User: An isoleucine sits exposed on a helix of ribonuclease HII from an unclassified Elusimicrobiota bacterium, in the site covered by a 94-residue minibinder. How do the two proteins meet?

Target: MTKATEGSPCGRNPCGVKRLFDFDKKFRRFDFVAGVDEAGRGPLAGPVVSAAVILERNTFIKNLNDSKKLNPKIRYSVYKEVIKKCIDYQVGIVSHIAIDRMNILEATKLSMKIAVEKLKINPGVVLIDGNQPINIKNTQKTIIKGDSKSASIAAASIIAKVTRDKLMEKYAVKFPNYGFARHKGYGTKFHINAIKLFGPCKIHRKSFEPVRNYDRVG

Starting binder: MSFDDDDDDDDFDPTDPEAFLKLNLSGGTLEDIEEFYREFDFEELGIDEFVAGFLLNMFYEARLIKNDGSGKLAYFTEEDFEEALDDALDLLKV

Structure prediction before any mutation:
């Protein structure tokens, strides 16, 4: 017969993760808090992806921190945890064609707007990574380096990154010569050399400088 | 002479992910797309969730651009949308 006596000391949350959730508490007077972040502004190919995430106030998500420091397997584990523990989340995905038509800044803002406007729960405040407000009716606050300060923005950064990376992995099968599975469309030396050798493929952002320099028509 | 059956309208197979998505997402209003987002279970059709999200966002994007009334957004052409849609639909086959 085994029974462990439970201690009563409060558990220690890692200081970094607790601080992210404490940051969002400052905005709870606005009712629901949504965090917004994007992935894919810099790549030479593929869509830009934004996410909007509303977390439960008393939620804890292990390893919800600097998404850029997480290896892909841990990041995917945190992604699944965010999906399971969020009140609502949505993504906004804007294609390379729209990026070429409007530019990357406006396409990013559109992807964020789509993510926010699809939320089933209307947030009282939207916390946006960076310094660029977007065209939404919600109260919004831009938070520089927000993915290292806000739990909701950190969660959005993970949703956006995983979503975009999975799409680029599928594009790697469709367009195998460019290395999309590894560099996710970023302008690595390998990627630029592949563009020189094979020309741009259909999902390359033809308005972006190194890509447009290899346009066979100009 | 080339001779076709006139049954092309019967090519919609609701168990085919591509045909199902086109049936439910094309031609609708922004409100129709929003209702579809609220109610659809892509997992039941075996559709990869990231590809499903991409396709839904393209239909949402197209409706938002048309409805925005902004001069900046009015230039997205039907040809551009169909090209982007074909590129995204090919991901269902991967």

Expert: That residue, target Ile97, meets the binder's fourth helix and the loop before it. The binder's third helix spans the target from Tyr79 and Leu167, across the strand at Ile93, to Ile114 and Lys118. All structures here are modeled, and every effect on binding is an estimate that no experiment has checked.

User: What happens with Y37F+Y75K+F76Y+A84D?

Expert: Predicted binding is far weaker than for the starting design, which is kept. Binder Phe76 and Ala84 originally lie against target Ile97, while binder Tyr37 and Tyr75 make little or no contact. The mutant cannot be placed reliably, so no single mutation can be blamed.

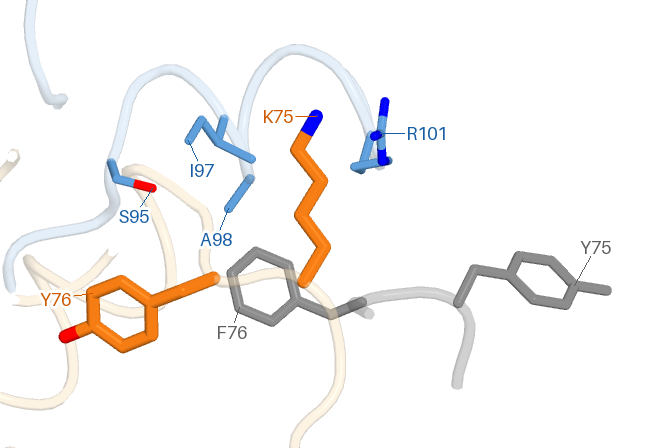
F76Y and Y75K overlaid on the earlier pose near target Ile97, Ala98 and Arg101, with old side chains gray, new ones orange and target residues blue. Each close-up shows one of several predicted models, with close polar atoms joined by dashes; the discussion ignores those that don't recur across predictions.

User: And V51A?

Expert: It scores below the starting design. Alanine on helix 3 still touches target Lys170, but binder Phe54 loses target Pro47 and Tyr171, and binder Ala84 loses target Ile97. Valine's extra bulk may help seat the wider interface.

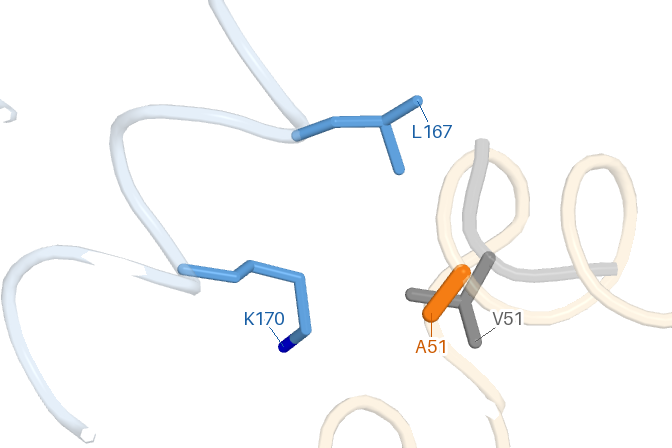
V51A beside target Leu167 and Lys170.

User: What about D48F?

Expert: This mutant is expected to be a much weaker binder, and it has no dependable pose. Binder Asp48, in the loop before helix 3, rests against target Lys170. An acid probably suits that positive neighbor better than an aromatic ring does.

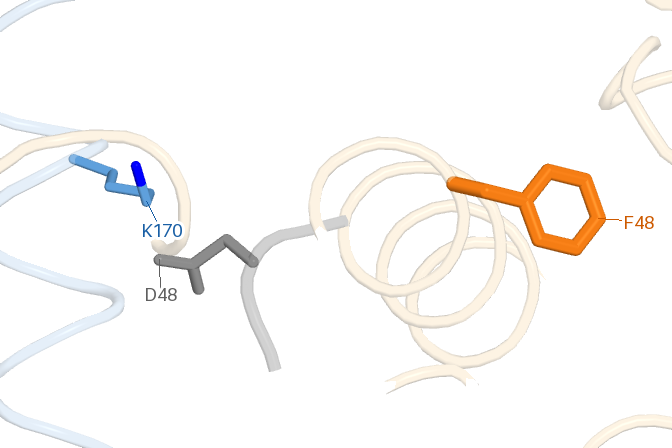
D48F overlaid on the earlier pose beside target Lys170.

User: How does Y37D fare?

Expert: Predicted binding is about unchanged, so the starting design stays. Binder Tyr37 on helix 2 only grazes target Lys118, and aspartate makes no lasting contact, suggesting there is little to lose here.

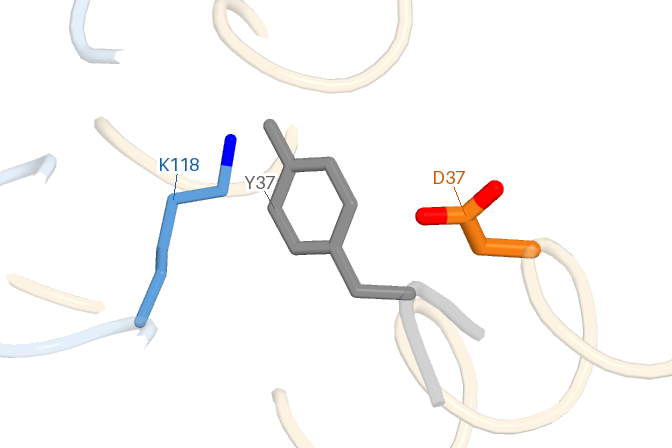
Y37D near target Lys118.

User: What does N57S do?

Expert: It is favored by the calculation and becomes the running best. Like asparagine, serine on helix 3 sits against target Gly92 and Ile93 and hydrogen-bonds to the Ile93 backbone, though the bond to target Lys118 goes. Binder Phe54 trades target Tyr171 for Ser95. A smaller polar side chain may fit more comfortably against the strand.

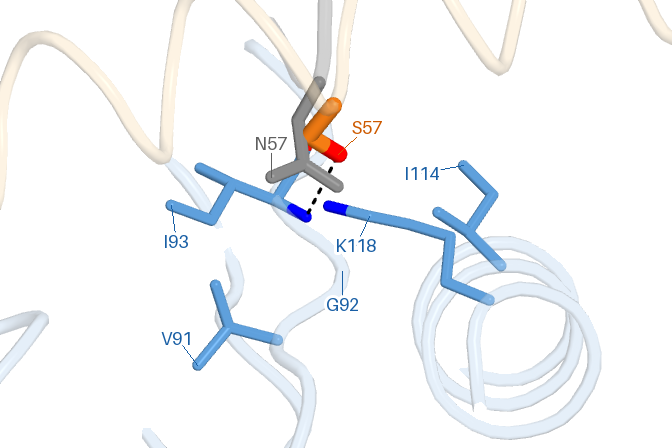
N57S with target Gly92, Ile93 and Lys118.

User: And Y75G+D80G+E83F+L91T?

Expert: The mutant scores far below the running best, with no trustworthy placement. In the running best, binder Tyr75 touches target Ala98, Arg101 and Met102. Binder Asp80 and Glu83 flank target Ile97, with Asp80 salt-bridged to Arg101, and binder Leu91 meets target Lys170 and Tyr171. The glycines remove side chains and could loosen the fold, but the effects cannot be separated.

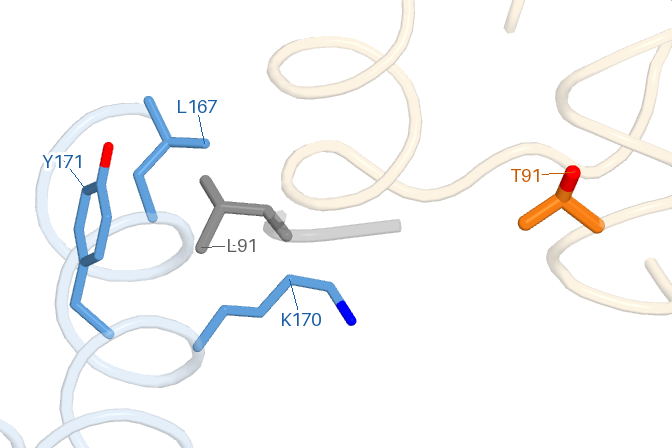
L91T overlaid on the earlier pose near target Leu167, Lys170 and Tyr171.

User: What about L91I?

Expert: Predicted binding is weaker. Isoleucine keeps the contacts with target Lys170 and Tyr171, while binder Arg38 comes near the like-charged target Lys120. Branching close to the backbone may suit this spot on helix 4 less well than leucine's shape.

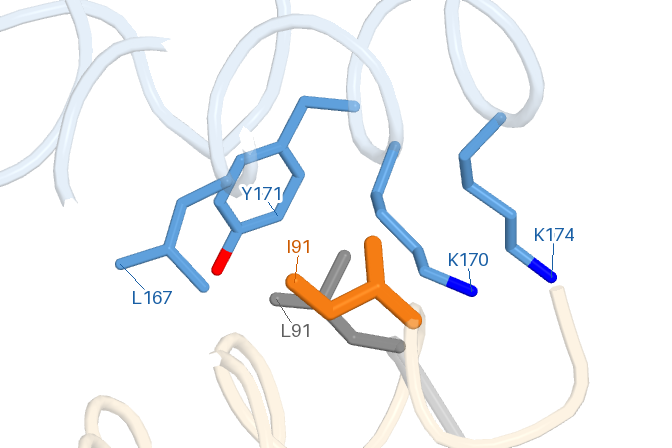
L91I with target Lys170, Tyr171 and Lys174.

User: How does F50L+E83H+L91F compare?

Expert: It is heavily disfavored by the calculation, and its binding mode is uncertain. Binder Phe50 normally nestles among target Tyr79, Val162, Thr163, Lys166 and Leu167. Leucine may underfill that space, though the helix 4 mutations facing target Ile97 and Tyr171 could also be responsible.

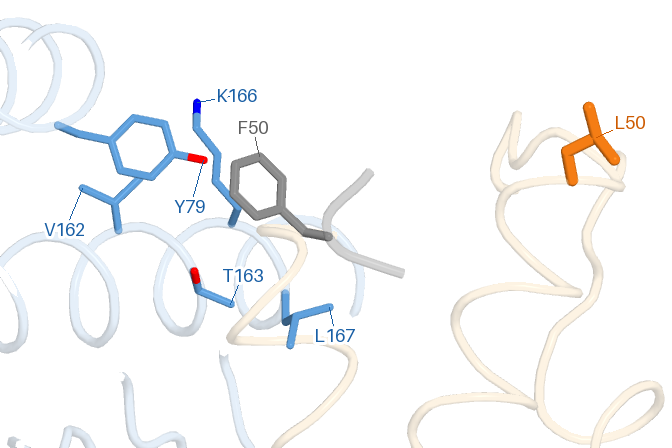
F50L overlaid on the earlier pose among target Tyr79, Val162, Thr163, Lys166 and Leu167.

User: And E49R+V51I+F54Y+Y60L?

Expert: This helix 3 mutant is expected to be a weaker binder. Its Ile51 and Tyr54 keep the old contacts, but arginine loses glutamate's hydrogen bond to target Tyr79. Leucine retains target Lys118 while giving up Ile114 and Glu117. Either loss could contribute.

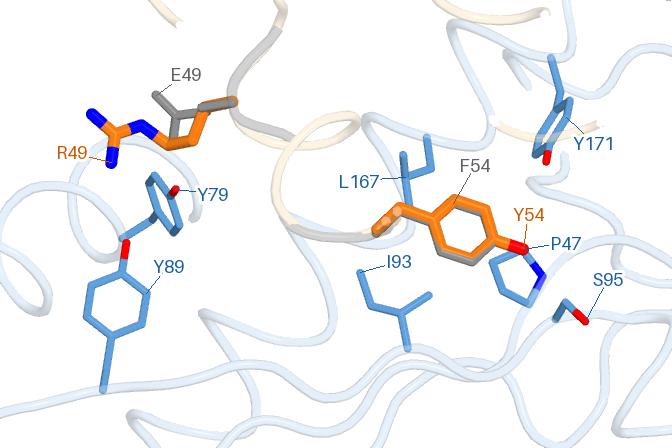
F54Y and E49R with target Tyr79, Tyr89, Ile93 and Leu167.

User: What does A74E do?

Expert: It scores about level with the running best and is not kept. Neither side chain at this loop position holds a target contact. Nearby, binder Asp80 gains packing against target Arg101, and binder Tyr75 loses target Met102.

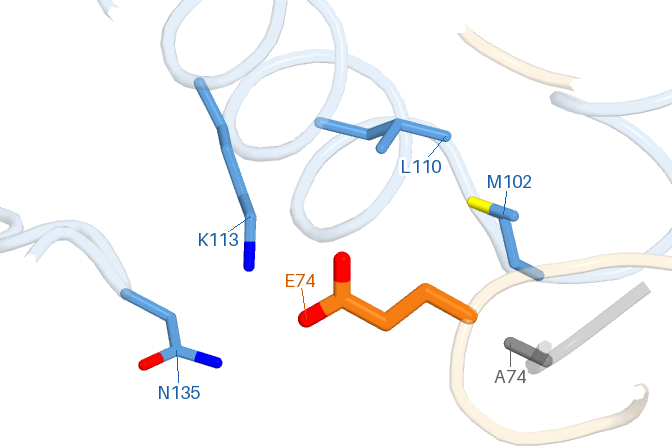
A74E near target Met102, Leu110 and Lys113, with the old binder overlaid on the new pose.

User: What about L91Y?

Expert: Predicted binding is much weaker, and no convincing complex emerges. The larger, polar-tipped ring probably fits poorly where leucine lies against target Lys170 and Tyr171.

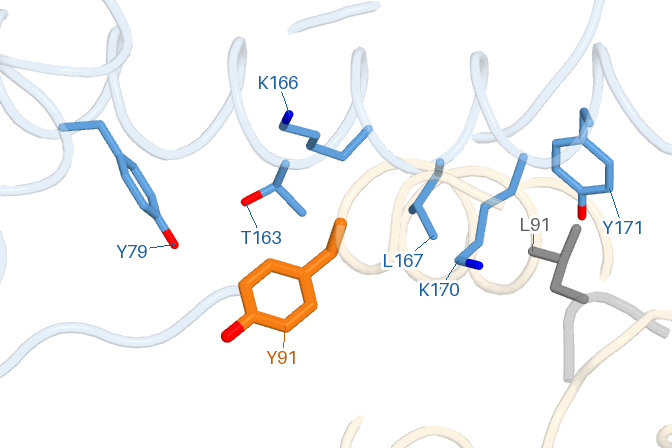
L91Y overlaid on the earlier pose near target Leu167, Lys170 and Tyr171.

User: And S57Y+E61D+E83A+A84S?

Expert: The mutant scores far below the running best and lacks a reliable pose. Tyrosine may crowd the target strand at Gly92 and Ile93, where serine fits. However, binder Glu61, against target Leu110 and Ile114, is shortened too, and the other mutations alter the surface facing target Ile97.

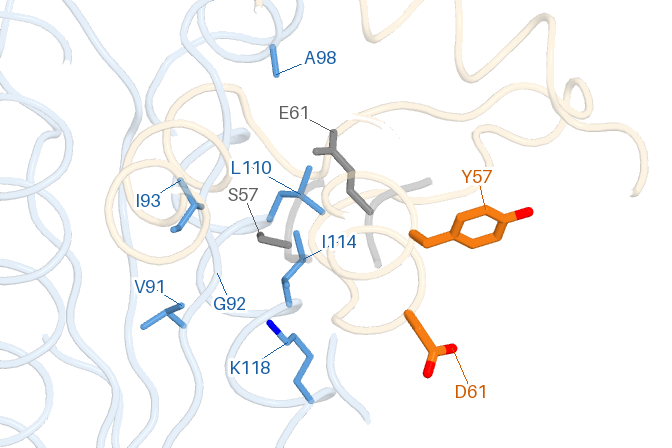
E61D and S57Y overlaid on the earlier pose near target Gly92, Ile93, Leu110 and Ile114.

User: How does D48R+E49D+F50I+F54W fare?

Expert: It is strongly disfavored by the calculation, leaving no clear contacts to read. Arginine could repel target Lys170, and the shorter aspartate might miss target Tyr79. Both binder phenylalanines that meet target Leu167 also change shape, so several causes are plausible.

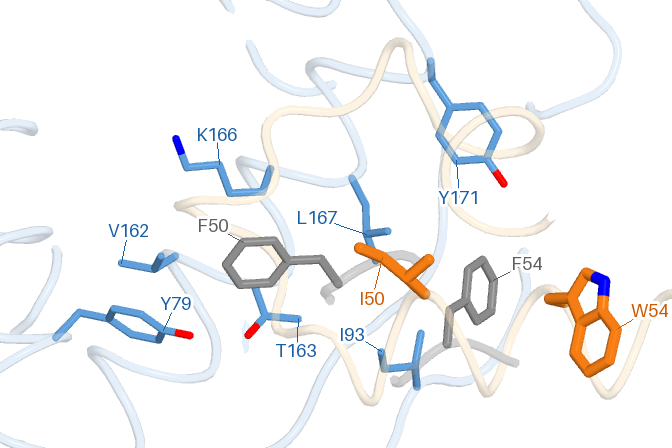
F50I and F54W overlaid on the earlier pose near target Tyr79, Ile93 and Leu167.

User: What happens with L56Q+Y75K+F76Y?

Expert: This mutant is expected to be a stronger binder and becomes the running best. Binder Phe76 has no persistent contact in the N57S design, whereas Tyr76 covers target Ile97, Ala98, Arg101 and Met102. It largely takes over from binder Tyr75, whose replacement lysine touches only Arg101. Binder Gln56, like leucine, just brushes target Lys118.

Elsewhere, binder Tyr60 gains a hydrogen bond to target Glu117, and binder Asp80 adds packing against target Arg101. The rearranged loop contacts may explain the gain, but no mutation is isolated.

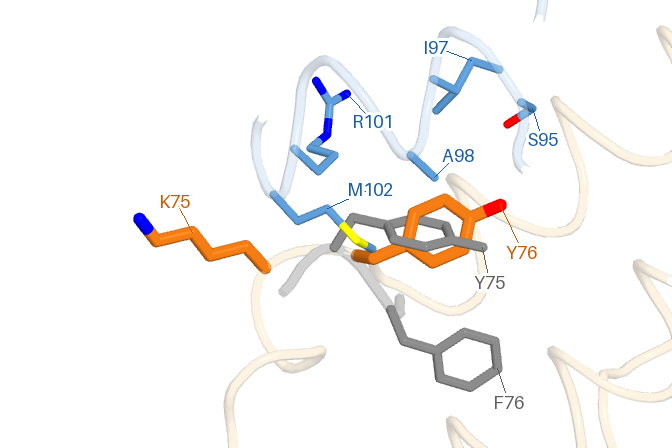
F76Y and Y75K with target Ile97, Ala98, Arg101 and Met102.

User: And D5K+F54H+E61Q+A84D?

Expert: Predicted binding is stronger, and these mutations are carried forward. Binder Asp84 stays against target Ile97 and adds a hydrogen bond to target Ser95, which alanine's side chain cannot make. Binder His54 keeps target Ile93 and Leu167 but leaves Pro47 and Ser95. Binder Gln61 retains glutamate's contacts, Lys5 has no steady ones, and Glu83 now reaches target Lys202.

The new hydrogen bond is a plausible contributor. Context seems to matter too, since Y75K, F76Y and A84D, all now kept, fare badly alongside Y37F in the starting design.

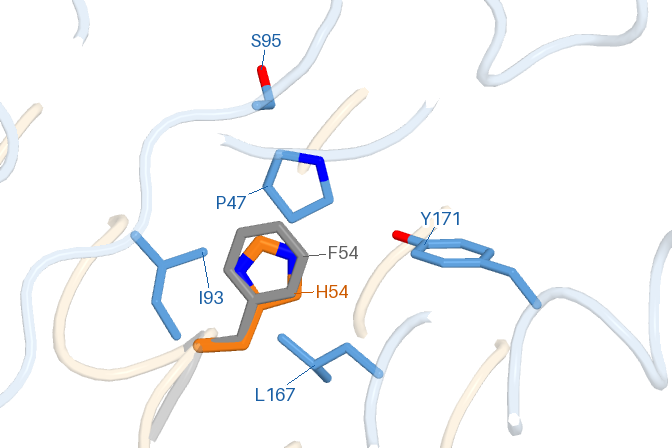
F54H with target Pro47, Ile93, Ser95 and Leu167.

User: What about E39R+K75M+D87E?

Expert: It scores below the running best. Lengthening binder Asp87 exchanges its salt bridge with target Lys202 for one with Lys174, plus packing against target Tyr171, Phe175 and Ile203. Binder Met75 still meets target Arg101, and binder Arg39 stays out of the interface. Binder Gln56 and Gln61 gain hydrogen bonds, but Tyr60 loses target Glu117 and Gln61 loses target Leu110. The new contacts apparently do not repay the old.

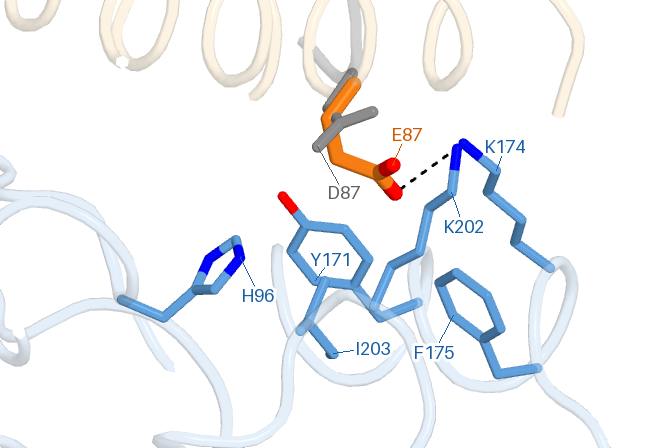
D87E with target Tyr171, Lys174, Phe175, Lys202 and Ile203.

User: How does E49T+L64F+Y76E compare?

Expert: The mutant is disfavored by the calculation. Binder Phe64 on helix 3 reaches beyond target Lys113 to Leu110, Ile114 and Glu117, while binder Tyr60 loses its hold on Glu117. Threonine drops the hydrogen bond to target Tyr79. Binder Glu76 forms a salt bridge with target Arg101 but leaves Ile97 and Ala98. Together, these losses may outweigh the gains.

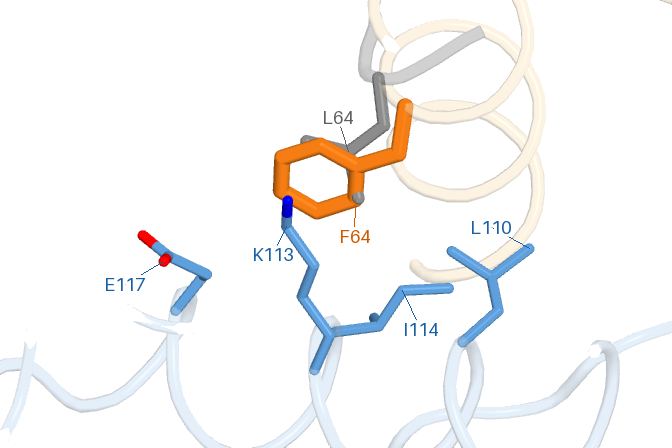
L64F with target Leu110, Lys113, Ile114 and Glu117.

User: Which design comes out best overall?

Expert: The one carrying D5K+F54H+L56Q+N57S+E61Q+Y75K+F76Y+A84D. Its predicted binding is far stronger than the starting design's, and its interface is modeled with confidence.

Final binder: MSFDKDDDDDDFDPTDPEAFLKLNLSGGTLEDIEEFYREFDFEELGIDEFVAGHLQSMFYQARLIKNDGSGKLAKYTEEDFEEDLDDALDLLKV

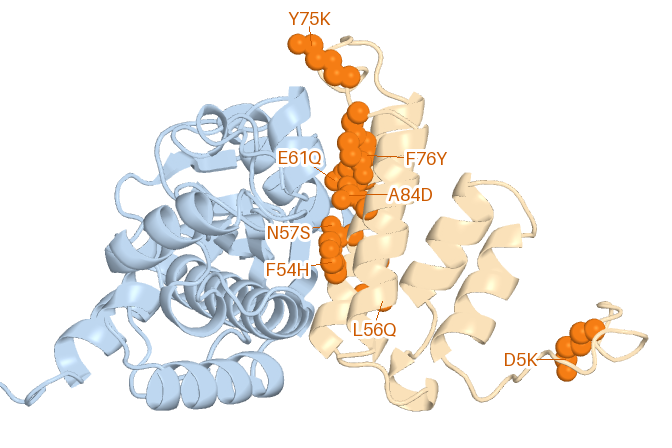
The final complex, with the target pale blue, the binder pale orange and side chains that differ from the start as orange spheres.

User: What does this target want from a binder?

Expert: The clearest preferences come from single mutations. The predictions favor a small polar binder residue, Ser57, against the backbone of target Ile93. Around target Lys170, they favor the binder's acidic Asp48 and aliphatic Val51 and Leu91.

Combined mutants give less certain support to aromatic binder residues: Phe50 between target Tyr79 and Leu167, Tyr60 by target Ile114 and Glu117, and Tyr76 over target Ile97. The favored design also sets binder His54 against target Ile93, and pairs binder Glu49, Asp80, Asp84 and Asp87 with target Tyr79, Arg101, Ser95 and Lys202, respectively.

On the binder, the predictions argue against phenylalanine at position 48, alanine at 51, isoleucine or a ring at 91, and probably bulk at 57. They also discourage adding contacts at the cost of the existing hydrogen bonds and salt bridges along the rim.